Side-chain edits in an antibody Fv directed at a DUF2442 domain

The site on this DUF2442 domain-containing protein from Chloroflexota poses a mixed chemical problem: a binder must accommodate acidic side chains, exposed loop backbone and nonpolar helical surface all at once. No binder described here was made or assayed; all structures and outcomes were computed.

Target sequence: MLLAVVAVEVIGRYRVRLTFNDGVIKEIDFSKHWNKLFGPIFQPLRDPAFFAQVMLPRDSETIEWPNGADLAAEFLYEIGEPIPDPQQTMVAA

Starting Fv: VH: EVQLLESGGGLEQPGGSLRLSCVVSGFTVSDYNMNWVRQAPGKGLEWVAIIKANTGRTYHADSVKGRFTISRDDSKNTLFLQMNNLRAEDTAVYYCTTGLYVSPGTYFDFWGQGTLVTVSS VL: DIVMTQSPLSLPVSPGEPASISCRSTQSLNSNGLNRLDWYLQKPGQSPQLLIYLASNRASGVPDRFSGSGSGTYFTLKISRVEAEDFGVYYCVQSDYRRRTFGQGTKLEIK

Backbone model:
């Protein structure tokens, strides 16, 4: 099964939460990764309002911005940070 | 100063092959998504294929999937369309285009002049 | 897949008259508050030229007699007074960031 993004959520300035088709959920702070995004097509992502318009196009395996910039699902998986286990973050009453 | 110049069109028989070229000037071909769009005589526009900036991933319309292949050669700043197993319905003017890019405060959209492909028996 | 349907397919007008062309999609083109619907004009013997992007924004050099409106699944291009250089075929286009889907075209022609 080829890796694919199945959901995207903007969770803050330059921050996204991604769900992959293997069920793994990852978060990315893109402000830490600008130097990995090569070429002028990625320069508009530095505008927070433009960044926030990221979407998962229908029939696509990955996220895309309005100017057609996209990133490989494998790259997103590699740089993504796992979400903390919800059971570990629950506080006993 | 941006130019997209298509070539390689011509007359071919069904089942034949052609390779279209689009020489790009004014920007680097790998820096932006590049498309082929075709127009059959007297008909509307039909998207054919895209090659994505950065990753070089490609997508093709269902009508050409398995027969046509979009590619680029960065050293020649040139986009290609390899057309195999041609059919009469592939007869069209083929345009090289960036498609529309929109960014804050600007846009850019460029089309070549087109190159005619005729497929007839 | 998204289907784009234009109406009318042929629109005879006299210079000085208004014109209105509609475009309907089978799915909403609204993405995060932006409607990804563009309008192009193809004059006889020429490549397509952008008129309107993101539903309502005029491209550089496009006269203000052209206006675009609409959202979601229904969009309209209007020409307040048709001039001689306006004749040709108009296309609406959706972009889903990977591909472009064109309407079938509306031929604006001299009555």
């Amino acid at each position: 099964m080829l890796l694919a993004v199945v959901a995207v959520e903007v969770i803050g300035r330059y921050r996204v939460r991604l769900t992959f088709n293997d069920g793994v959920i990852k978060e990315i702070d893109f402000s830490k990764h600008w130097n990995k995004l090569f070429g002028p097509i990625f320069q508009p992502l530095r505008d927070p309002a433009f960044f926030a318009q990221v979407m998962l196009p229908r029939d696509s395996e990955t996220i895309e911005w309005p100017n057609g910039a996209d990133l490989a699902a494998e790259f997103l998986y590699e740089i993504g940070e796992p979400i903390p286990d919800p059971q570990q973050t629950m506080v006993a009453a | 100063e941006v130019q997209l110049l298509e070539s390689g069109g011509g007359l071919e028989q069904p089942g034949g092959s052609l390779r279209l070229s689009c020489v790009v000037s004014g920007f680097t071909v790998s820096d932006y998504n590049m498309n082929w769009v075709r127009q059959a005589p007297g008909k509307g526009l039909e998207w054919v294929a895209i090659i994505k900036a950065n990753t070089g991933r490609t997508y093709h319309a269902d009508s050409v999937k398995g027969r046509f292949t979009i590619s680029r050669d960065d050293s020649k700043n040139t986009l290609f369309l390899q057309m195999n197993n041609l059919r009469a319905e592939d007869t069209a003017v083929y345009y090289c285009t960036t498609g529309l890019y929109v960014s804050p405060g600007t846009y850019f959209d460029f089309w070549g002049q087109g190159t005619l492909v005729t497929v007839s028996s | 897949d998204i289907v784009m349907t234009q109406s009318p397919l042929s629109l005879p007008v006299s210079p000085g008259e208004p014109a209105s062309i509609s475009c309907r999609s089978t799915q909403s083109l609204n993405s995060n508050g932006l409607n990804r619907l563009d309008w192009y004009l193809q004059k006889p013997g020429q490549s397509p030229q952008l008129l309107i992007y993101l539903a309502s924004n005029r491209a550089s050099g496009v006269p203000d007699r052209f206006s675009g409106s609409g959202s979601g699944t229904y969009f309209t291009l209007k020409i307040s007074r048709v001039e001689a250089e306006d004749f040709g075929v108009y296309y609406c286009v959706q972009s889903d960031y990977r591909r472009r889907t064109f309407g079938q075209g509306t031929k604006l022609e001299i009555k």

Numbering is sequential along each chain. Each mutant was built on the best design so far and compared with it, and edits were carried forward only where stated.

The first mutant was heavy-chain p.Tyr32Val + p.Asn33Tyr. Tyr32 had packed against target Pro40, and Asn33 had hydrogen-bonded to the backbone of target Gly68. The mutant was predicted to engage the target far less strongly than the starting design. No reliable binding geometry emerged. A bulky ring may not fit where the small amide met the backbone, but the edits were not separated.

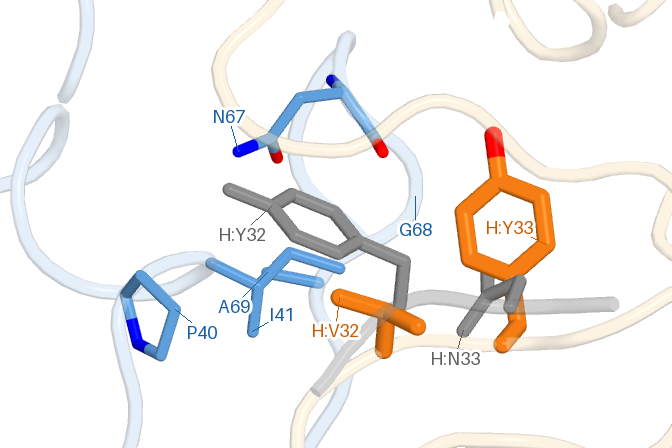
Heavy-chain p.Tyr32Val + p.Asn33Tyr near target Pro40, Ile41 and Gly68, with old side chains gray, new ones orange and target residues blue. Here and below, any dashes link polar atoms that lie close in one sampled model; a bond that most other predictions lack is treated as absent in the text.

Light-chain p.Asn32His replaced an amide that lay against target Gln53 and hydrogen-bonded to the backbone of Gln53 and Val54. The edit was predicted to be detrimental to binding. Histidine kept the packing without the hydrogen bonds, a loss for which it apparently offered nothing in return.

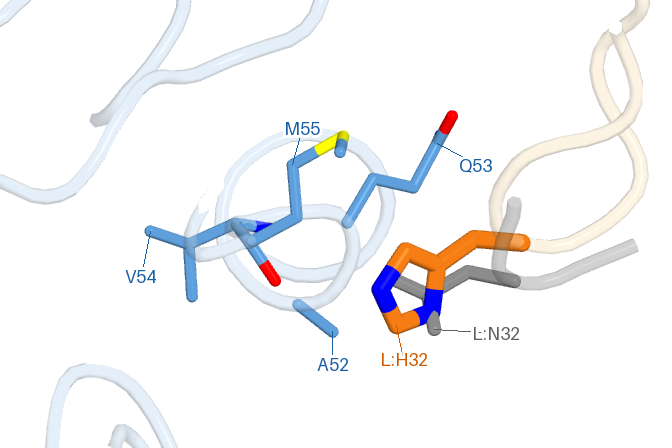
Light-chain p.Asn32His with target Ala52, Gln53, Val54 and Met55.

Light-chain p.Asp96Phe altered a residue that only grazed target Pro57. Modelled engagement with the target faded. Phenylalanine merely brushed target Met55 and Pro57, while heavy-chain Tyr101 lost its packing on target Asn67. The ring may have disturbed neighboring loops without finding a pocket of its own.

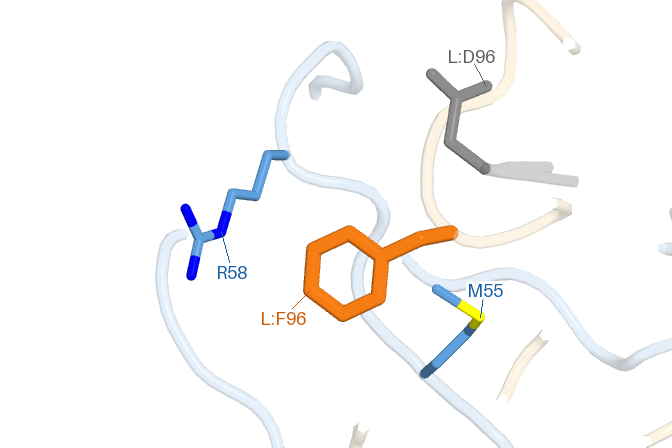
Light-chain p.Asp96Phe with target Met55 and Arg58, the old binder laid onto the new pose.

Heavy-chain p.Tyr59Phe + p.Val102Ile removed a hydroxyl bonded to target Glu61 and enlarged a valine that skimmed target Phe50, Pro66 and Asn67. Predicted binding was essentially unchanged. Phe59 had no lasting contact, Ile102 stayed marginal, and light-chain Arg36 gained a hydrogen bond to the backbone of target Pro66. The Glu61 bond thus seemed dispensable, or its loss was offset.

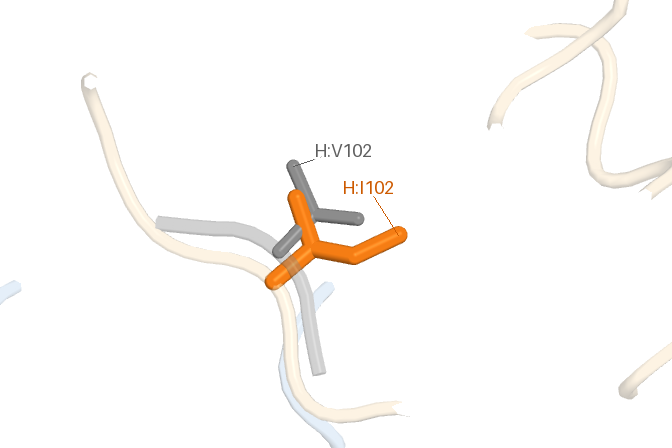
Heavy-chain p.Val102Ile, with no target residue close enough to be drawn.

Heavy-chain p.Val102Ile was then examined alone, again replacing the valine at the fringe of target Phe50, Pro66 and Asn67. The modelled complex bound about as tightly as the starting one. Isoleucine made no persistent contact, so it had probably not masked a cost of p.Tyr59Phe.

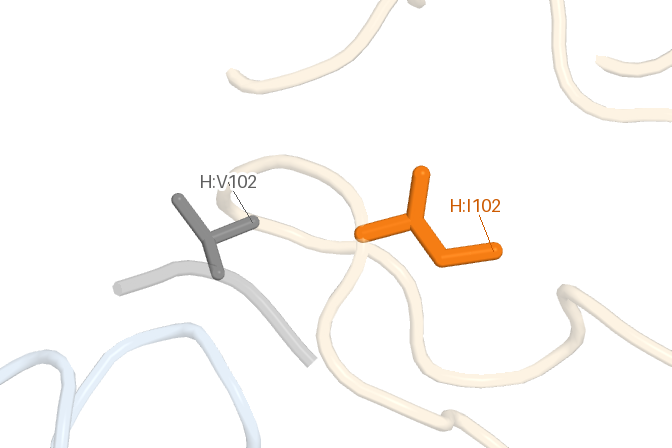
Heavy-chain p.Val102Ile, the old binder laid onto the new pose, with no target residue close enough to be drawn.

Light-chain p.Asn32Leu + p.Tyr97Thr changed the amide bonded to the backbone of target Gln53 and Val54, along with a tyrosine lacking any regular partner. Predicted engagement was about as strong as before. Leu32 packed on target Gln53 and Met55, while Thr97 hydrogen-bonded to target Glu64 and lay against Pro66 and Gly68. Among other rearrangements, heavy-chain Lys52 lost its salt bridge to target Asp70. Gains and losses may have balanced, suggesting that the Asn32 bonds could be traded for other contacts.

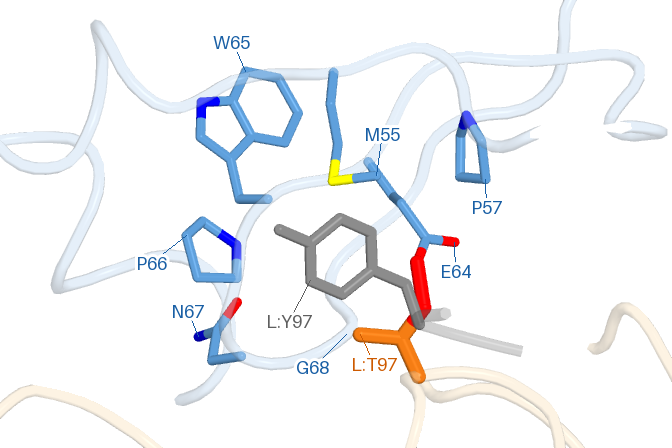
Light-chain p.Tyr97Thr with target Glu64, Pro66, Asn67 and Gly68.

Heavy-chain p.Val102Phe put a ring in place of the valine bordering target Phe50, Pro66 and Asn67. The computed effect on binding was roughly neutral. Phenylalanine just reached target Pro44, and light-chain Ser31 came away from target Met55. Position 102 appeared too peripheral for extra nonpolar bulk to matter.

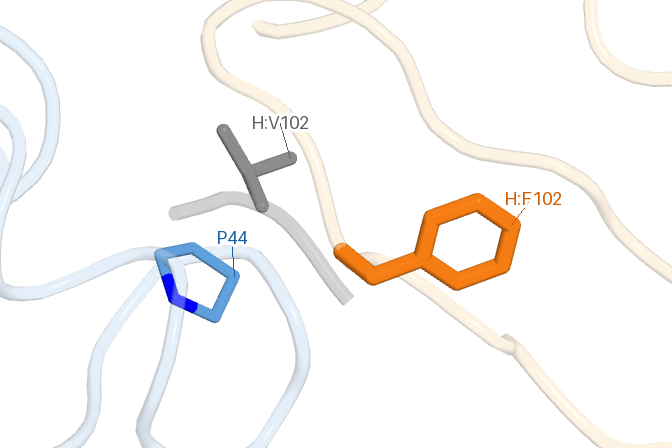
Heavy-chain p.Val102Phe with target Pro44, the old binder laid onto the new pose.

In light-chain p.Asp96Tyr + p.Arg98Ser, the aspartate had grazed target Pro57, whereas the arginine had packed on target Asp59 and Ser60 and hydrogen-bonded to the Asp59 backbone. Engagement was predicted to weaken. The binder shifted, with Tyr96 on target Met55 and Ser98 bonded to target Glu64, and heavy-chain Asn33 exchanged the backbone of target Gly68 for that of Asn67. A ring at position 96 may again have been disruptive, though the serine could have shared the blame.

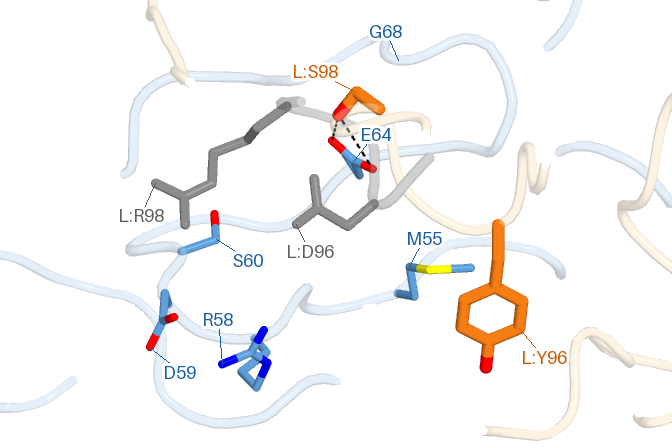
Light-chain p.Asp96Tyr + p.Arg98Ser with target Met55, Asp59, Ser60 and Glu64.

Heavy-chain p.Thr55Arg was made where threonine had only lightly contacted target Asp70. The predicted outcome was an improvement in binding, and the edit was carried forward. Arginine had no consistent partner in this model, so the contacts did not explain the gain. Longer-range attraction to the acidic surface was one possibility.

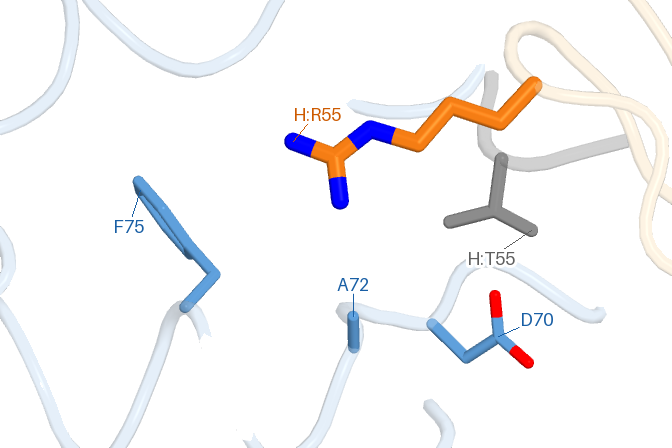
Heavy-chain p.Thr55Arg with target Asp70, Ala72 and Phe75.

Heavy-chain p.Asp31Leu replaced an aspartate resting on target Pro40. The complex was predicted to bind far less tightly than that of the best design so far, and no dependable pose was found. Although leucine might seem a natural partner for proline, the aspartate's charge or small size may have mattered more, perhaps for the shape of its loop.

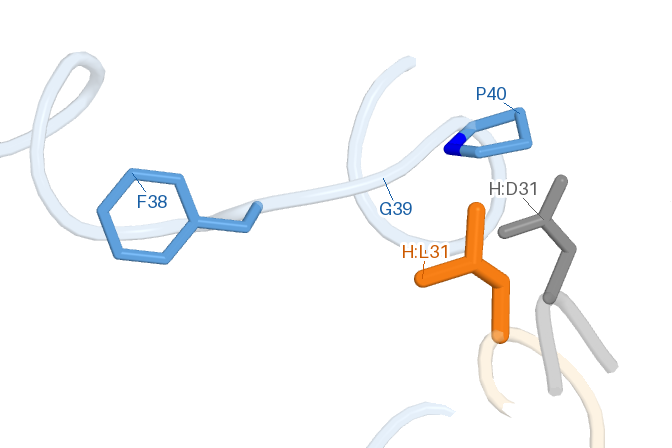
Heavy-chain p.Asp31Leu with target Phe38, Gly39 and Pro40.

Heavy-chain p.Ala53Leu enlarged a methyl group that packed against target Ile41. The mutant's modelled engagement was much weaker. Leucine reached both target Ile41 and Phe42, but the binder moved, and heavy-chain Lys52 and Asn54 lost their hydrogen bonds to the backbone of target Gly68 and Phe38, respectively. The larger side chain probably acted as a wedge.

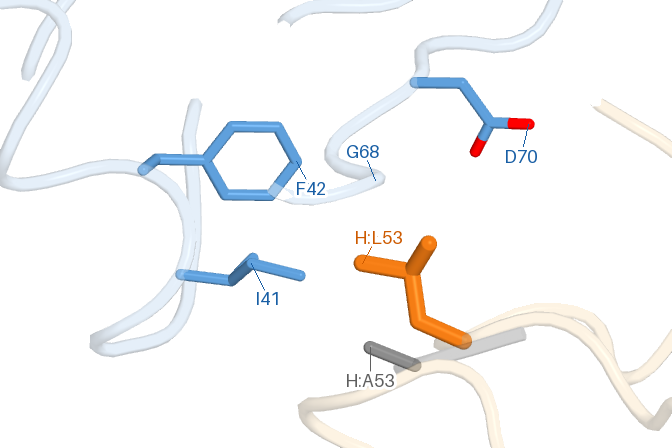
Heavy-chain p.Ala53Leu with target Ile41, Phe42, Gly68 and Asp70.

The next mutant combined heavy-chain p.Thr106Ser + light-chain p.Arg98Ile. Thr106 had no stable contact; Arg98 by now packed on and hydrogen-bonded to target Asp59 and Ser60 and formed a salt bridge with Glu61. The pair was predicted to benefit binding, and both edits were kept. Ser106 remained unengaged, while Ile98 lay against target Pro57, Asp59 and Ser60 and retained a hydrogen bond from its own backbone to Asp59. Heavy-chain Arg55 took over the salt bridge to target Asp70 from heavy-chain Arg57. Nonpolar packing may suit this proline-containing stretch, although neither edit was isolated.

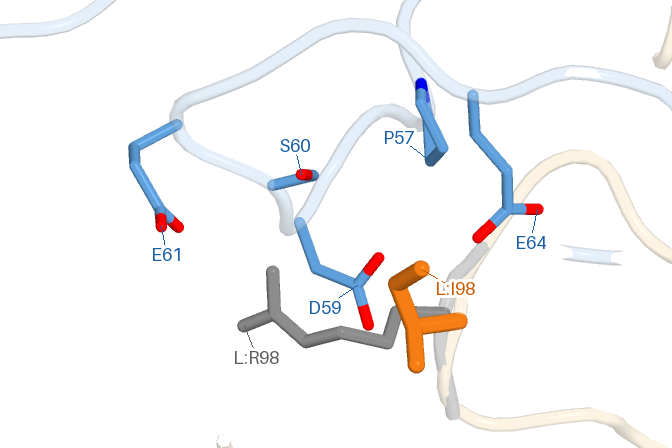
Light-chain p.Arg98Ile with target Pro57, Asp59, Ser60 and Glu61.

Heavy-chain p.Lys52Asn + light-chain p.Tyr97Gln followed. Lys52 had formed salt bridges with target Glu64 and Asp70 and bonded to the Gly68 backbone, while Tyr97 now rested on target Arg58 and Asp59. Predicted engagement fell sharply. In a displaced pose, Asn52 hydrogen-bonded to Glu64 and touched Gly68, and Gln97 found no lasting partner. A short neutral amide presumably could not replace a cation spanning the carboxylates, but the lost tyrosine packing may also have counted.

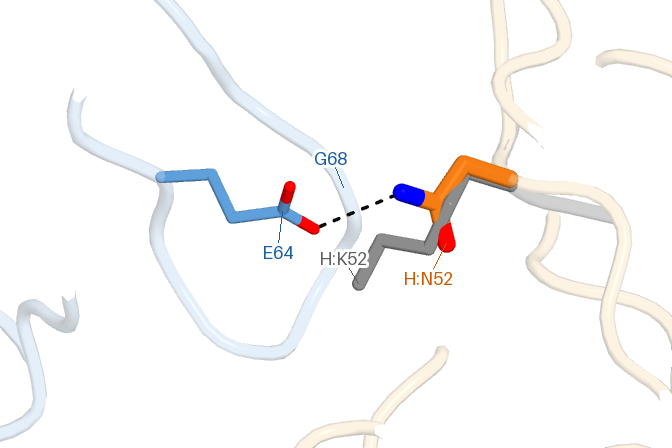
Heavy-chain p.Lys52Asn with target Glu64 and Gly68, the old binder laid onto the new pose.

Light-chain p.Ser31Tyr + p.Tyr97Asp changed a serine in glancing contact with target Met55 and the tyrosine lying on target Arg58 and Asp59. The computed outcome was a steep decline in binding. Tyr31 packed on target Met55 and Leu56 and bonded to the Leu56 backbone, while Asp97 touched Arg58 but sat close to the like-charged Asp59. Repulsion was a plausible cause, though crowding by the new ring was not excluded.

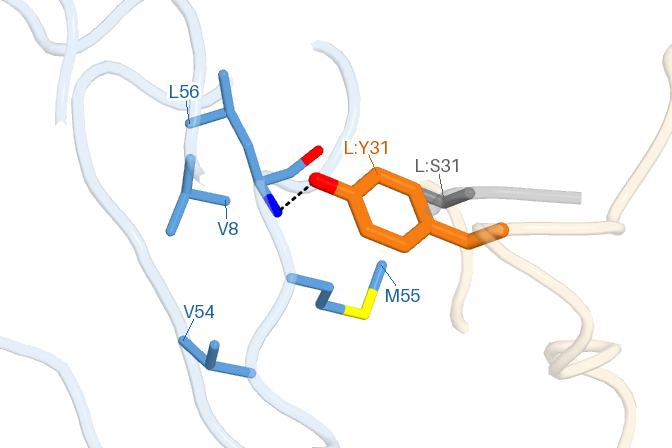
Light-chain p.Ser31Tyr with target Val8, Val54, Met55 and Leu56.

Heavy-chain p.Tyr107Ile replaced a ring that skirted target Glu64, Pro66, Asn67 and Gly68. The modelled complex bound less tightly. Isoleucine only brushed Pro66; light-chain Arg100 lost a salt bridge to Glu64, and light-chain Leu54 left target Gln53. The tyrosine may have supported its neighbors more than it gripped the target.

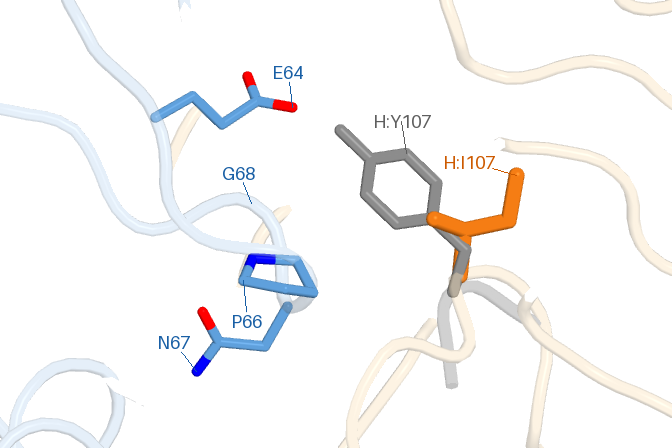
Heavy-chain p.Tyr107Ile with target Glu64, Pro66, Asn67 and Gly68.

Heavy-chain p.Tyr32Val + p.Asp109Leu altered the tyrosine on target Pro40 and an aspartate with no steady partner on the target. This mutant was predicted to engage more strongly than the best design so far, and both edits were retained. Neither new residue held a contact. Instead, heavy-chain Tyr101 settled on Pro40, heavy-chain Ser106 made a backbone-to-backbone hydrogen bond with target Pro66, and heavy-chain Arg55 reached target Leu71. The benefit was probably indirect and could not be assigned to either edit. Tolerance of Val32 here pointed to p.Asn33Tyr as the likelier problem in the first mutant.

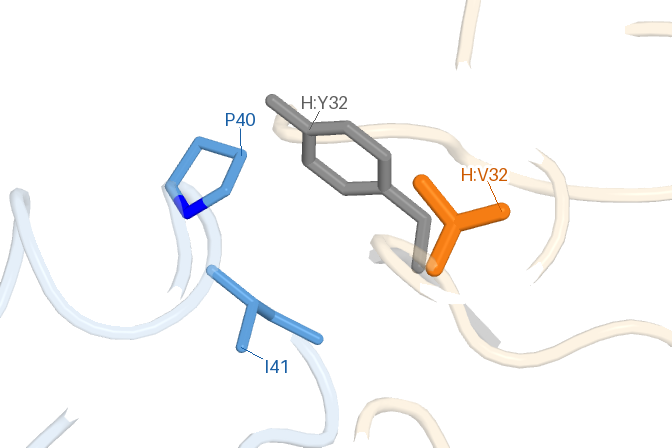
Heavy-chain p.Tyr32Val with target Pro40 and Ile41.

Heavy-chain p.Pro104Tyr replaced a proline at the margin of target Phe50 and Pro66. The edit was computed to impair binding. Tyrosine packed on both residues, but heavy-chain Ser106 lost its hold on target Pro66 and Asn67, and heavy-chain Arg55 left target Leu71. Proline's rigidity may have been worth more than the added packing.

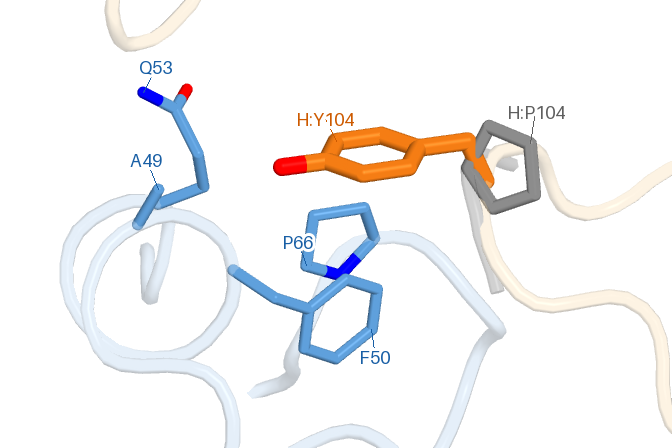
Heavy-chain p.Pro104Tyr with target Ala49, Phe50, Gln53 and Pro66.

Heavy-chain p.Asp31Arg + p.Pro104Arg changed the aspartate on target Pro40 and the proline beside target Phe50 and Pro66. Expected engagement dropped markedly, and no credible pose remained. Both positions had already resisted substitution, and both faced nonpolar residues offering arginine no countercharge, so either edit could have been responsible.

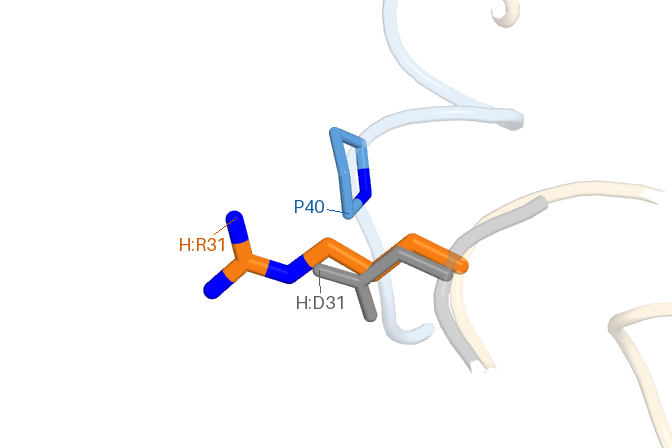
Heavy-chain p.Asp31Arg with target Pro40, the mutant laid onto the earlier design's pose.

The best design overall carried heavy-chain p.Tyr32Val + p.Thr55Arg + p.Thr106Ser + p.Asp109Leu and light-chain p.Arg98Ile. It was predicted to bind far better than the starting design, with a confidently modelled interface.

Final Fv: VH: EVQLLESGGGLEQPGGSLRLSCVVSGFTVSDVNMNWVRQAPGKGLEWVAIIKANRGRTYHADSVKGRFTISRDDSKNTLFLQMNNLRAEDTAVYYCTTGLYVSPGSYFLFWGQGTLVTVSS VL: DIVMTQSPLSLPVSPGEPASISCRSTQSLNSNGLNRLDWYLQKPGQSPQLLIYLASNRASGVPDRFSGSGSGTYFTLKISRVEAEDFGVYYCVQSDYIRRTFGQGTKLEIK

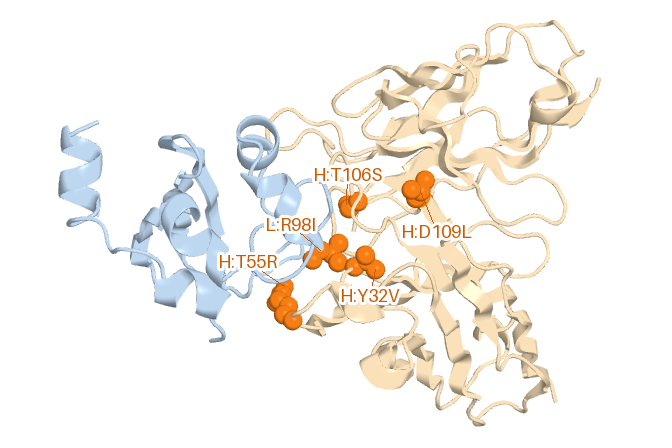
The whole final complex, with the target pale blue, the binder pale orange and side chains that differ from the start as orange spheres.

Taken together, the predictions favored long cationic side chains facing the target's acidic patch: heavy-chain Lys52 for Glu64 and Asp70, Arg55 for Glu61 and Asp70, and Arg57 for Glu61. They favored small residues where the approach was close, namely heavy-chain Asp31 on target Pro40, Ala53 on target Ile41 and Asn33 at the target Gly68 backbone. Heavy-chain Pro104 and Tyr107 appeared worth keeping as structural supports, whereas position 102 was indifferent among the nonpolar residues tried.

Along target residues 52 to 60, the favored arrangement had light-chain Asn32 bonding to the backbone, Asp96 and Tyr97 meeting target Arg58, nonpolar Ile98 on target Pro57, and Arg99 paired with target Asp59. The predictions argued against rings at light-chain position 96, bulk at heavy-chain position 53 and replacement of heavy-chain Asp31 or Pro104. On less direct evidence, they also disfavored a ring at heavy-chain position 33, a carboxylate beside target Asp59 and removal of the charge from heavy-chain Lys52.